Biochemist: The target is an IrrE N-terminal-like domain-containing protein from Bombilactobacillus, and the binder is an 83-residue minibinder.

Target sequence: MDDLITYLLNYILNKGFGFETLNEAKSNWPSVADPTKNLIFINMNWHNQNELPFQIAHEIGHMIDGDSCYMYKKNYLMKIKSEDRADTFAINILKQYCEENDFCITNPIIFAQQFCIPRRLYNVVEYRWYA

Starting binder: MKRILTPLQKRLIKWLQYADNLAANGNPMDEVAESVIAPDDAESRRFKRVIAKVFAEKRKNPEIDFIGMSDEELMTYVDRIEN

The predicted pose of the binder on its target:
């Protein structure tokens, strides 16, 4: 788990983004990206530490796409598409982590369970796995 | 010349920006001061007190937009509220 967090934090810095860890945040407050400040706010107090890598990866996706609340306030469809892109990015960067570290996971559901990917995305993981 | 910020001021600014980003994404922030998890030391207690004052004022003036402020603008606002 610490190696994956380190991988993701290095990914953030290598892209020229910043991050802030928030030791004061409540355990049920999620991490969030602010592209207008070039910054990802990471809540290291999240109540399920196994879910934290997917949260970070999802927010990296928003930073890469430049998705901010100011850009999507009036367009609900664009917000849905933005969330779908961030979810897809998070799945892909976690697969990339496995490939770079020679972790051999052949079953997409085992992959999703190991990285605590939300149940609502299991069909997306399966589709991306066999496509 | 940009203002030189203390470590506490930098933490405060980042926390306010984080909280306002969460609110903009649909997370209610009514309990911001009560939600701060911090060590029981003097600096952390001061941090919580300043946050509580700032968000009490934001409830009175909900048009305030911390996301849209620069760090300098936000710190100027915080200084005004503290005084």
């Amino acid at each position: 788990m610490d190696d994956l967090i380190t991988y993701l934090l290095n990914y953030i810095l290598n892209k020229g983004f910043g991050f802030e860890t928030l030791n004061e945040a409540k355990s049920n407050w999620p991490s969030v990206a602010d592209p207008t400040k070039n910054l990802i706010f990471i809540n290291m107090n999240w109540h399920n530490q196994n879910e934290l890598p997917f949260q970070i990866a999802h927010e990296i996706g928003h930073m890469i796409d430049g998705d901010s609340c100011y850009m999507y306030k009036k367009n609900y469809l664009m917000k849905i598409k933005s969330e779908d892109r961030a979810d897809t990015f998070a799945i892909n960067i976690l697969k990339q982590y496995c490939e770079e570290n020679d972790f051999c996971i052949t079953n997409p559901i085992i992959f999703a369970q190991q990285f605590c990917i939300p149940r609502r995305l299991y069909n997306v993981v399966e589709y991306r796995w066999y496509a | 010349m940009k203002r030189i910020l203390t470590p506490l001021q930098k933490r405060l600014i980042k926390w306010l920006q984080y909280a306002d980003n969460l609110a903009a994404n649909g997370n209610p922030m009514d309990e911001v001061a009560e939600s701060v998890i911090a060590p029981d030391d003097a600096e952390s207690r001061r941090f919580k007190r300043v946050i509580a004052k700032v968000f009490a004022e934001k409830r009175k003036n909900p048009e305030i937009d911390f996301i849209g402020m620069s760090d300098e603008e936000l710190m100027t606002y915080v200084d005004r509220i503290e005084n």

What is the site like?

Structural biologist: It spans strands, loops and helices, mixing hydrophobic target residues such as L22, W29, V32, F41 and Y72 with charged ones such as E20, E24, D34 and K37. All structures and binding outcomes here are computed, with no affinity measurements behind them.

Biochemist: What does A24D+M29Q do to the binder?

Structural biologist: A24 is in helix 1 and M29 in helix 2, with no assignable contacts because the starting design has no reliable placement. The pair is predicted to diminish binding. The mutant cannot be placed either, so contacts offer no explanation.

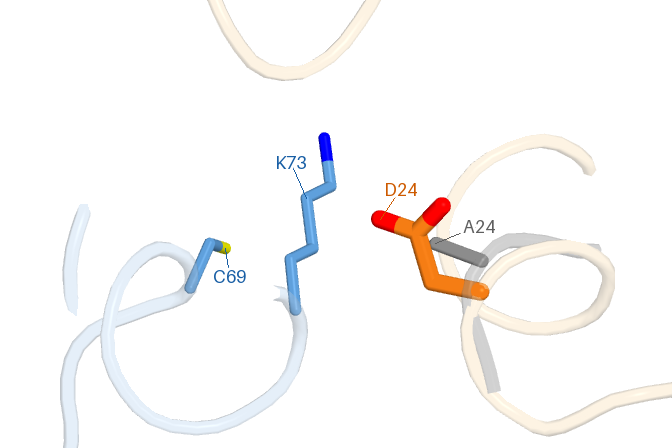
A24D near target C69 and K73, with the old side chain gray, the new one orange and target residues blue. These views use one predicted model apiece and draw its polar contacts as dashes; only those that persist from model to model count as bonds in the text.

Biochemist: And N21H+R80K?

Structural biologist: These sit in helices 1 and 4, again without known partners. The mutations are predicted to be harmless but bring no gain. The binding mode stays uncertain, and the starting sequence remains the working design.

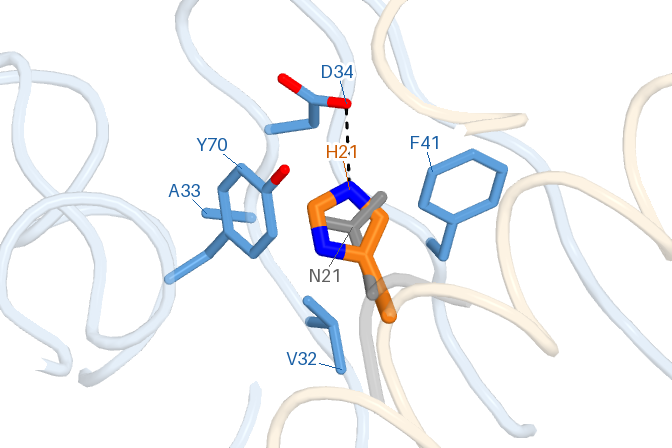
N21H with target V32, D34 and F41.

Biochemist: What about I37V+I67S?

Structural biologist: Both isoleucines lie in loops, their contacts unknown. Replacing them is predicted to be harmful. With no dependable model of either complex, the cause is unclear.

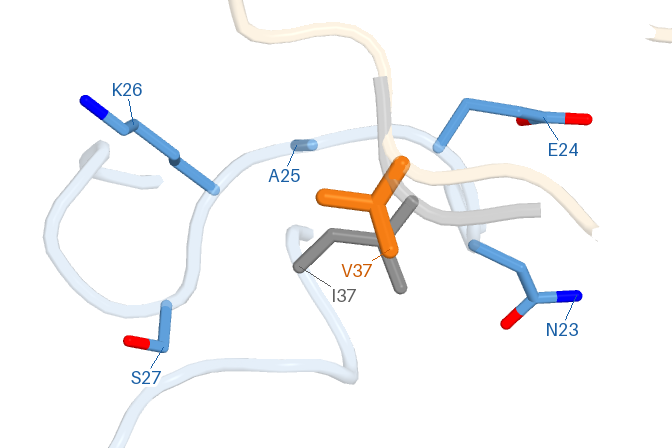
I37V beside target E24, A25 and K26.

Biochemist: How does K14V+Q17R fare?

Structural biologist: K14 and Q17 are a turn apart on helix 1, with no established contacts. This mutant is predicted to boost binding and becomes the working design. A credible complex emerges: V14 rests against target E20, L22 and F41, while R17 lies on target F41, close to the like-charged K37. Covering that hydrophobic patch may help, though neither mutation is tested alone.

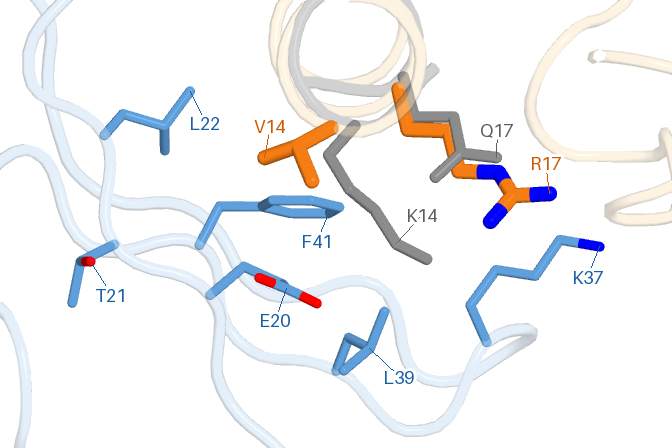
K14V+Q17R with target E20, L22, K37 and F41.

Biochemist: From there, what happens with V14K+M69R?

Structural biologist: V14 has the packing just described, and the backbone of loop residue M69 hydrogen-bonds to target K37. The pair is predicted to boost binding greatly and is carried forward. The restored K14 lies against target E20 and L22, forms a salt bridge with E20 and hydrogen-bonds to the backbone of T21. R69 keeps the backbone bond.

Elsewhere, binder S35 gains hydrogen bonds to target W29, and binder W15 replaces Y18 against target A25, while binder R11 and I37 lose their bonds to target E24. Lysine plausibly suits this spot by combining a greasy stem with a polar tip, but R69 may contribute. The working design now differs from the start only by Q17R+M69R.

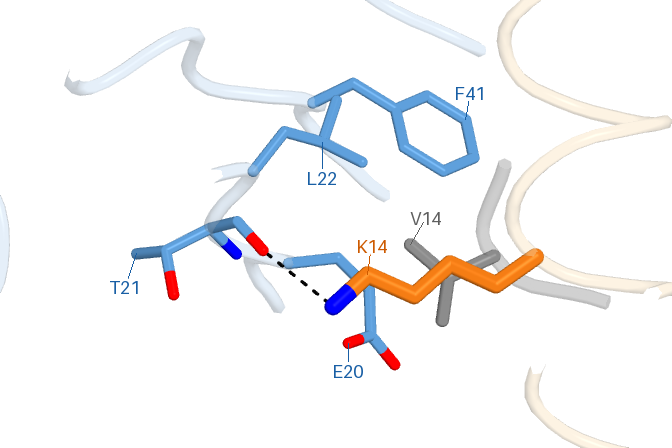
V14K with target E20, T21, L22 and F41.

Biochemist: What comes of W15R+P39R?

Structural biologist: W15, on helix 1, covers target L22, E24 and A25, and loop residue P39 also meets E24. The mutant is predicted to be very harmful, and no reliable complex remains. Arginine might seem a match for glutamate, but losing a broad aromatic face or proline's rigidity could cost more.

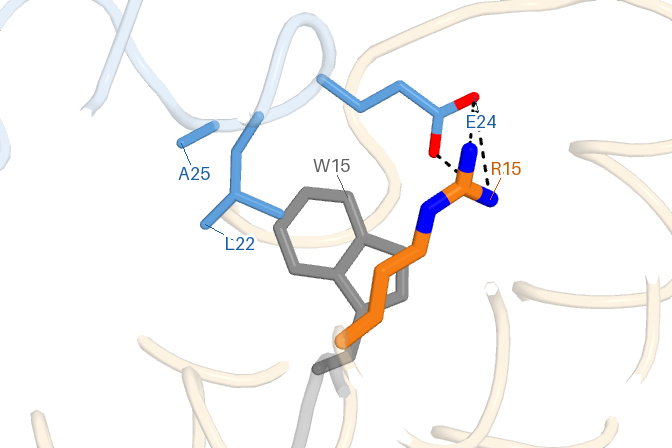
W15R with target L22, E24 and A25.

Biochemist: And I37N+A38M, in that same loop?

Structural biologist: I37 only grazes target E24, whereas A38 shares a backbone hydrogen bond with it and rests on target K26. These mutations are predicted to diminish binding sharply. Neither new residue holds a contact, and binder W15 moves from its patch to target W29. The loop probably no longer fits closely enough to pair backbones there.

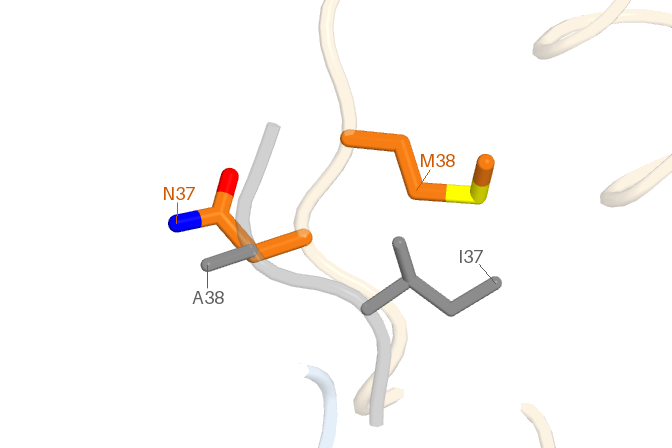
I37N+A38M, with the old binder overlaid on the new pose and no target residue near enough to draw.

Biochemist: What about R17E+A38L?

Structural biologist: R17 leans on target K37 and F41, and A38 makes that backbone bond. The pair is predicted to be strongly harmful, leaving no trustworthy placement. Glutamate should ease repulsion from target K37, so arginine's packing may matter more, or leucine may disrupt the loop.

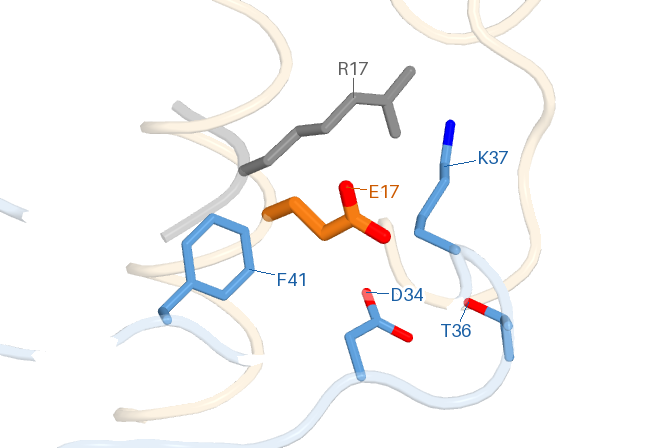
R17E with target D34, K37 and F41.

Biochemist: How about R17Y+N25L?

Structural biologist: R17 has those same partners, while N25, further along helix 1, brushes target V32, M71 and K79. This mutant is predicted to diminish binding greatly. Y17 still meets target K37 and F41, and L25 reaches target Y72, but binder Y18 loses its hydrogen bond to the target W29 backbone. Binder N27 also leaves W29, and W15 leaves target L22. Those losses may outweigh the new packing.

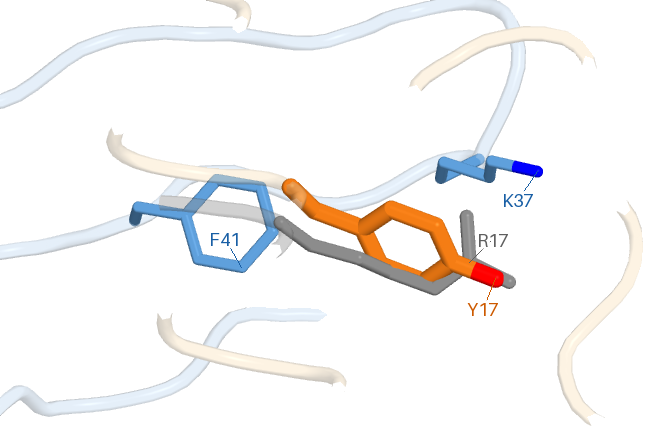
R17Y with target K37 and F41.

Biochemist: What does L22M+V36Y do?

Structural biologist: The binder's own L22, in helix 1, sits against target W29 and P30, and its loop residue V36 pairs backbones with target K26. The combination is predicted to be very harmful, and the complex becomes uncertain. Flexible methionine may fit less well, or bulky tyrosine may disturb the loop.

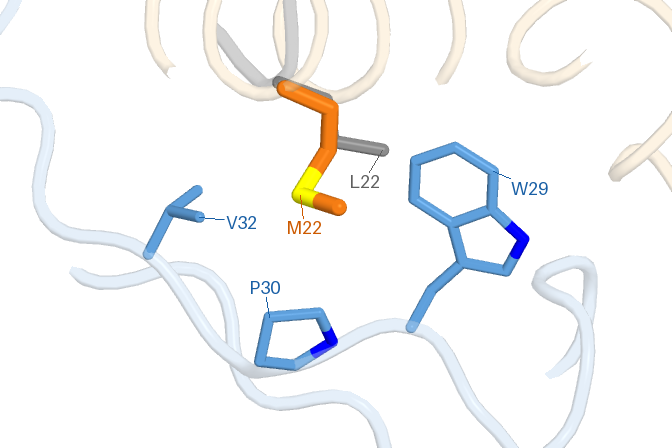
L22M with target W29, P30 and V32.

Biochemist: And N25I+P39H?

Structural biologist: N25 makes only glancing contacts, and P39 rests on target E24. Together the mutations are predicted to diminish binding severely. I25 merely skims target V32 and C69, H39 has no lasting partner, and binder S35 loses a hydrogen bond to target W29. Proline may help shape the loop, although either mutation could be responsible.

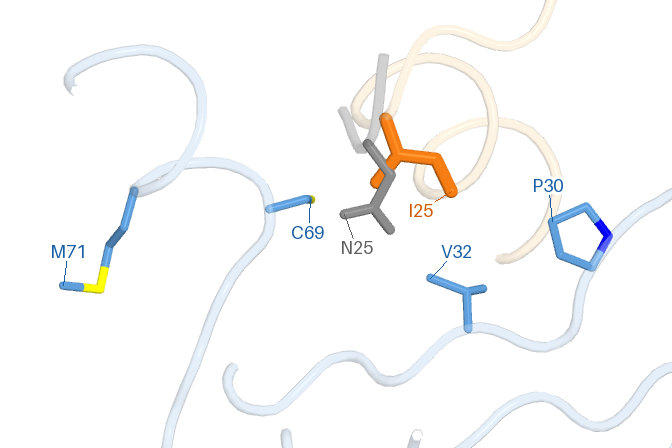
N25I with target V32, C69 and M71.

Biochemist: What happens with K14L+V32T?

Structural biologist: K14 bonds to target E20 and T21, and binder V32, in helix 2, lies against target W29. The mutant is predicted to be highly harmful. The binder shifts: L14 touches target E20 and F41 without the polar bonds, and T32 hardly reaches target K26 and W29. Binder N27 and E31 leave that tryptophan, and R17 leaves target F41. Losing lysine's tip or valine's nonpolar surface could explain the shift.

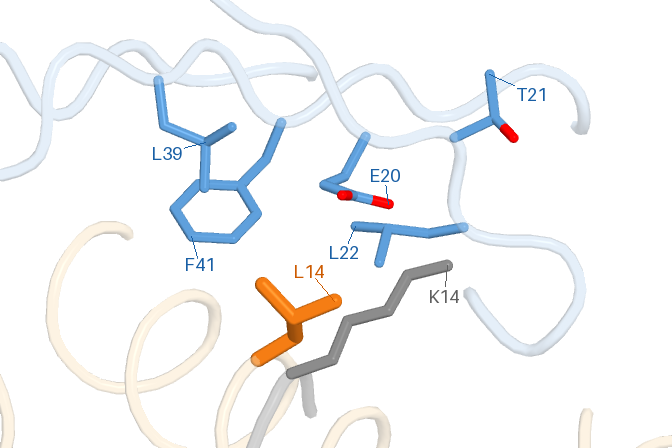
K14L with target E20, T21 and F41.

Biochemist: How does N25R+E31V turn out?

Structural biologist: N25 is loosely engaged, while E31, in helix 2, flanks target W29. The pair is predicted to diminish binding greatly. R25 does gain a salt bridge to target E59 and packing against V32, H62 and Y72. However, V31 scarcely meets target W29, and binder Y18 and S35 lose hydrogen bonding to it. The new contacts apparently cannot make up for loosening around that tryptophan.

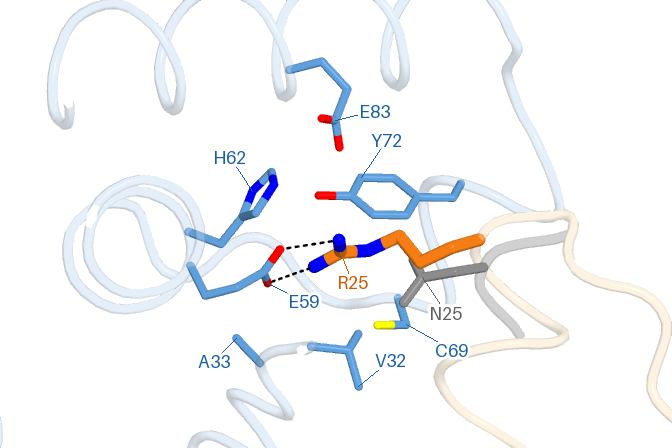
N25R with target V32, E59, H62 and Y72.

Biochemist: And R17Q+T76A?

Structural biologist: R17 contacts target K37 and F41, and T76, in helix 4, has no stable partner on the target. This mutant is predicted to be very harmful. Like the starting design, which also has Q17, it cannot be placed reliably. That points toward arginine mattering, though T76A could affect the fold.

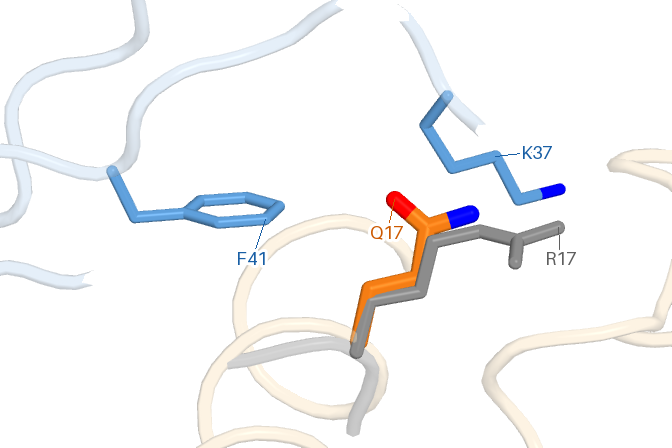
R17Q with target K37 and F41.

Biochemist: What about D20L+A24I?

Structural biologist: Both lie in helix 1, where D20 has no persistent target contact and A24 just brushes target M71. The pair is predicted to be helpful and joins the working design. I24 now sits against target Y72, L20 remains unengaged, and binder I67 loses contact with target T36. Hydrophobic packing on the tyrosine is a plausible reason, but leucine could also favor the helix.

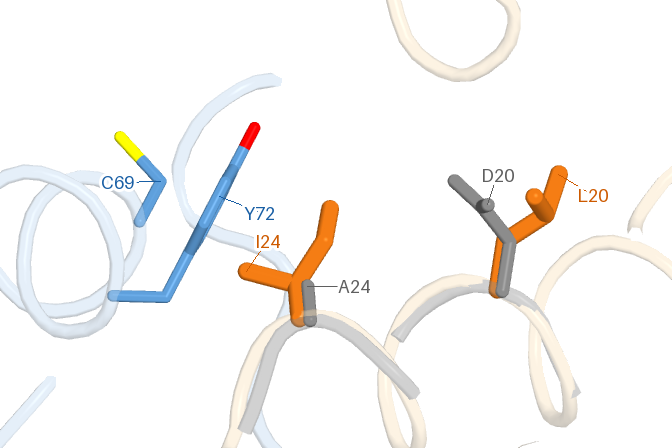
D20L+A24I with target C69 and Y72.

Biochemist: What does I24V+P39I do?

Structural biologist: I24 touches target Y72, and P39 target E24. The change is predicted to be harmless, with no clear gain, so it is not kept. V24 meets target C69 instead, and I39 preserves the E24 contact, suggesting that other nonpolar residues can serve at both positions. Binder L22 leaves target V32, and K14 loses its salt bridge, so that bridge alone probably does not explain lysine's value.

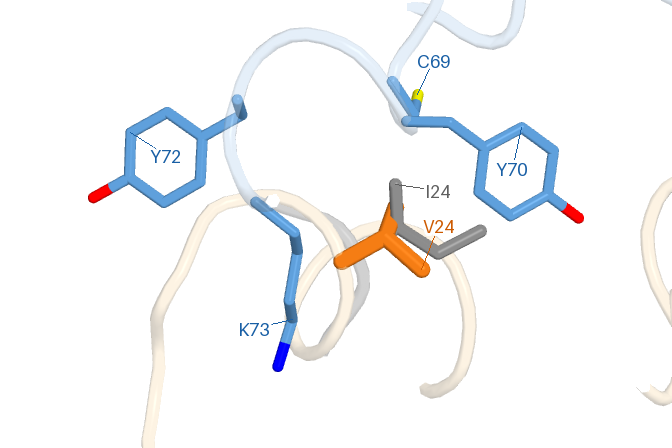
I24V with target C69 and Y72.

Biochemist: And W15V+V32M?

Structural biologist: W15 spans target L22, E24 and A25, and binder V32 adjoins target W29. The mutant is predicted to diminish binding steeply. M32 keeps the W29 contact, but V15 reaches only target E24, making the lost aromatic surface the likelier cause. Binder R11 gains a salt bridge to target E24, as it does in several other unfavorable mutants.

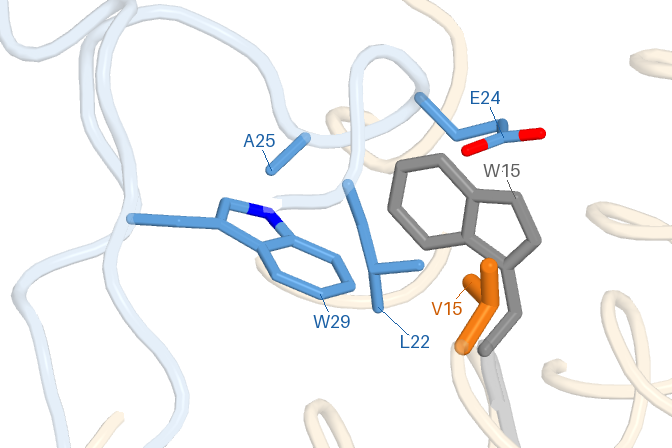
W15V with target L22, E24, A25 and W29.

Biochemist: Which design comes out best overall?

Structural biologist: The one carrying Q17R+D20L+A24I+M69R, a set that is predicted to boost binding greatly over the start and gives a confidently modelled interface.

Final binder: MKRILTPLQKRLIKWLRYALNLAINGNPMDEVAESVIAPDDAESRRFKRVIAKVFAEKRKNPEIDFIGRSDEELMTYVDRIEN

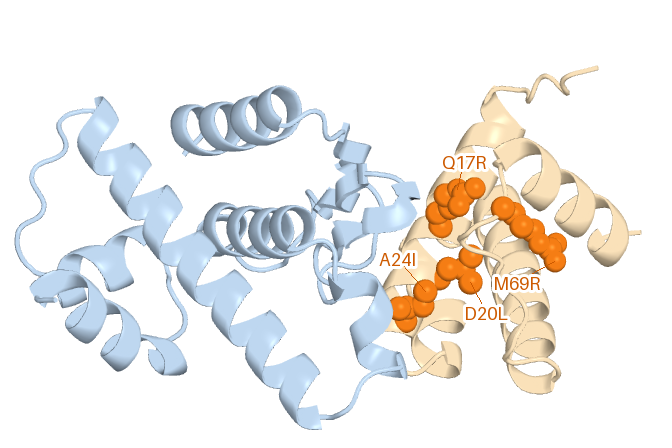
The final complex, with the target pale blue, the binder pale orange and side chains that differ from the start as orange spheres.

Biochemist: So what does this target want from a binder?

Structural biologist: The predictions favor a helix laid across the target's strand residues. On it, they prefer lysine at 14 for packing and polar bonds around target E20 and T21, a broad tryptophan at 15, and arginine at 17 against target F41 despite the nearby positive charge. Binder Y18 covers target L22, V32 and F41 and hydrogen-bonds to the backbone of W29 and P30, while binder N21 bonds to target D34. A branched hydrophobic residue at 24, near target Y72 or C69, is favored together with leucine at 20.

They also favor surrounding target W29 with binder L22, N27, E31, V32 and S35. Backbone hydrogen bonds from binder V36, A38 and R69 to target K26, E24 and K37, respectively, complete the interface, with a small residue apparently preferred at 38 and a nonpolar one at 39.

Since the mutations come in pairs, individual preferences remain inferences. Still, the predictions argue against shrinking W15, replacing R17, enlarging A38, or accepting a new salt bridge at the expense of the contacts around target W29.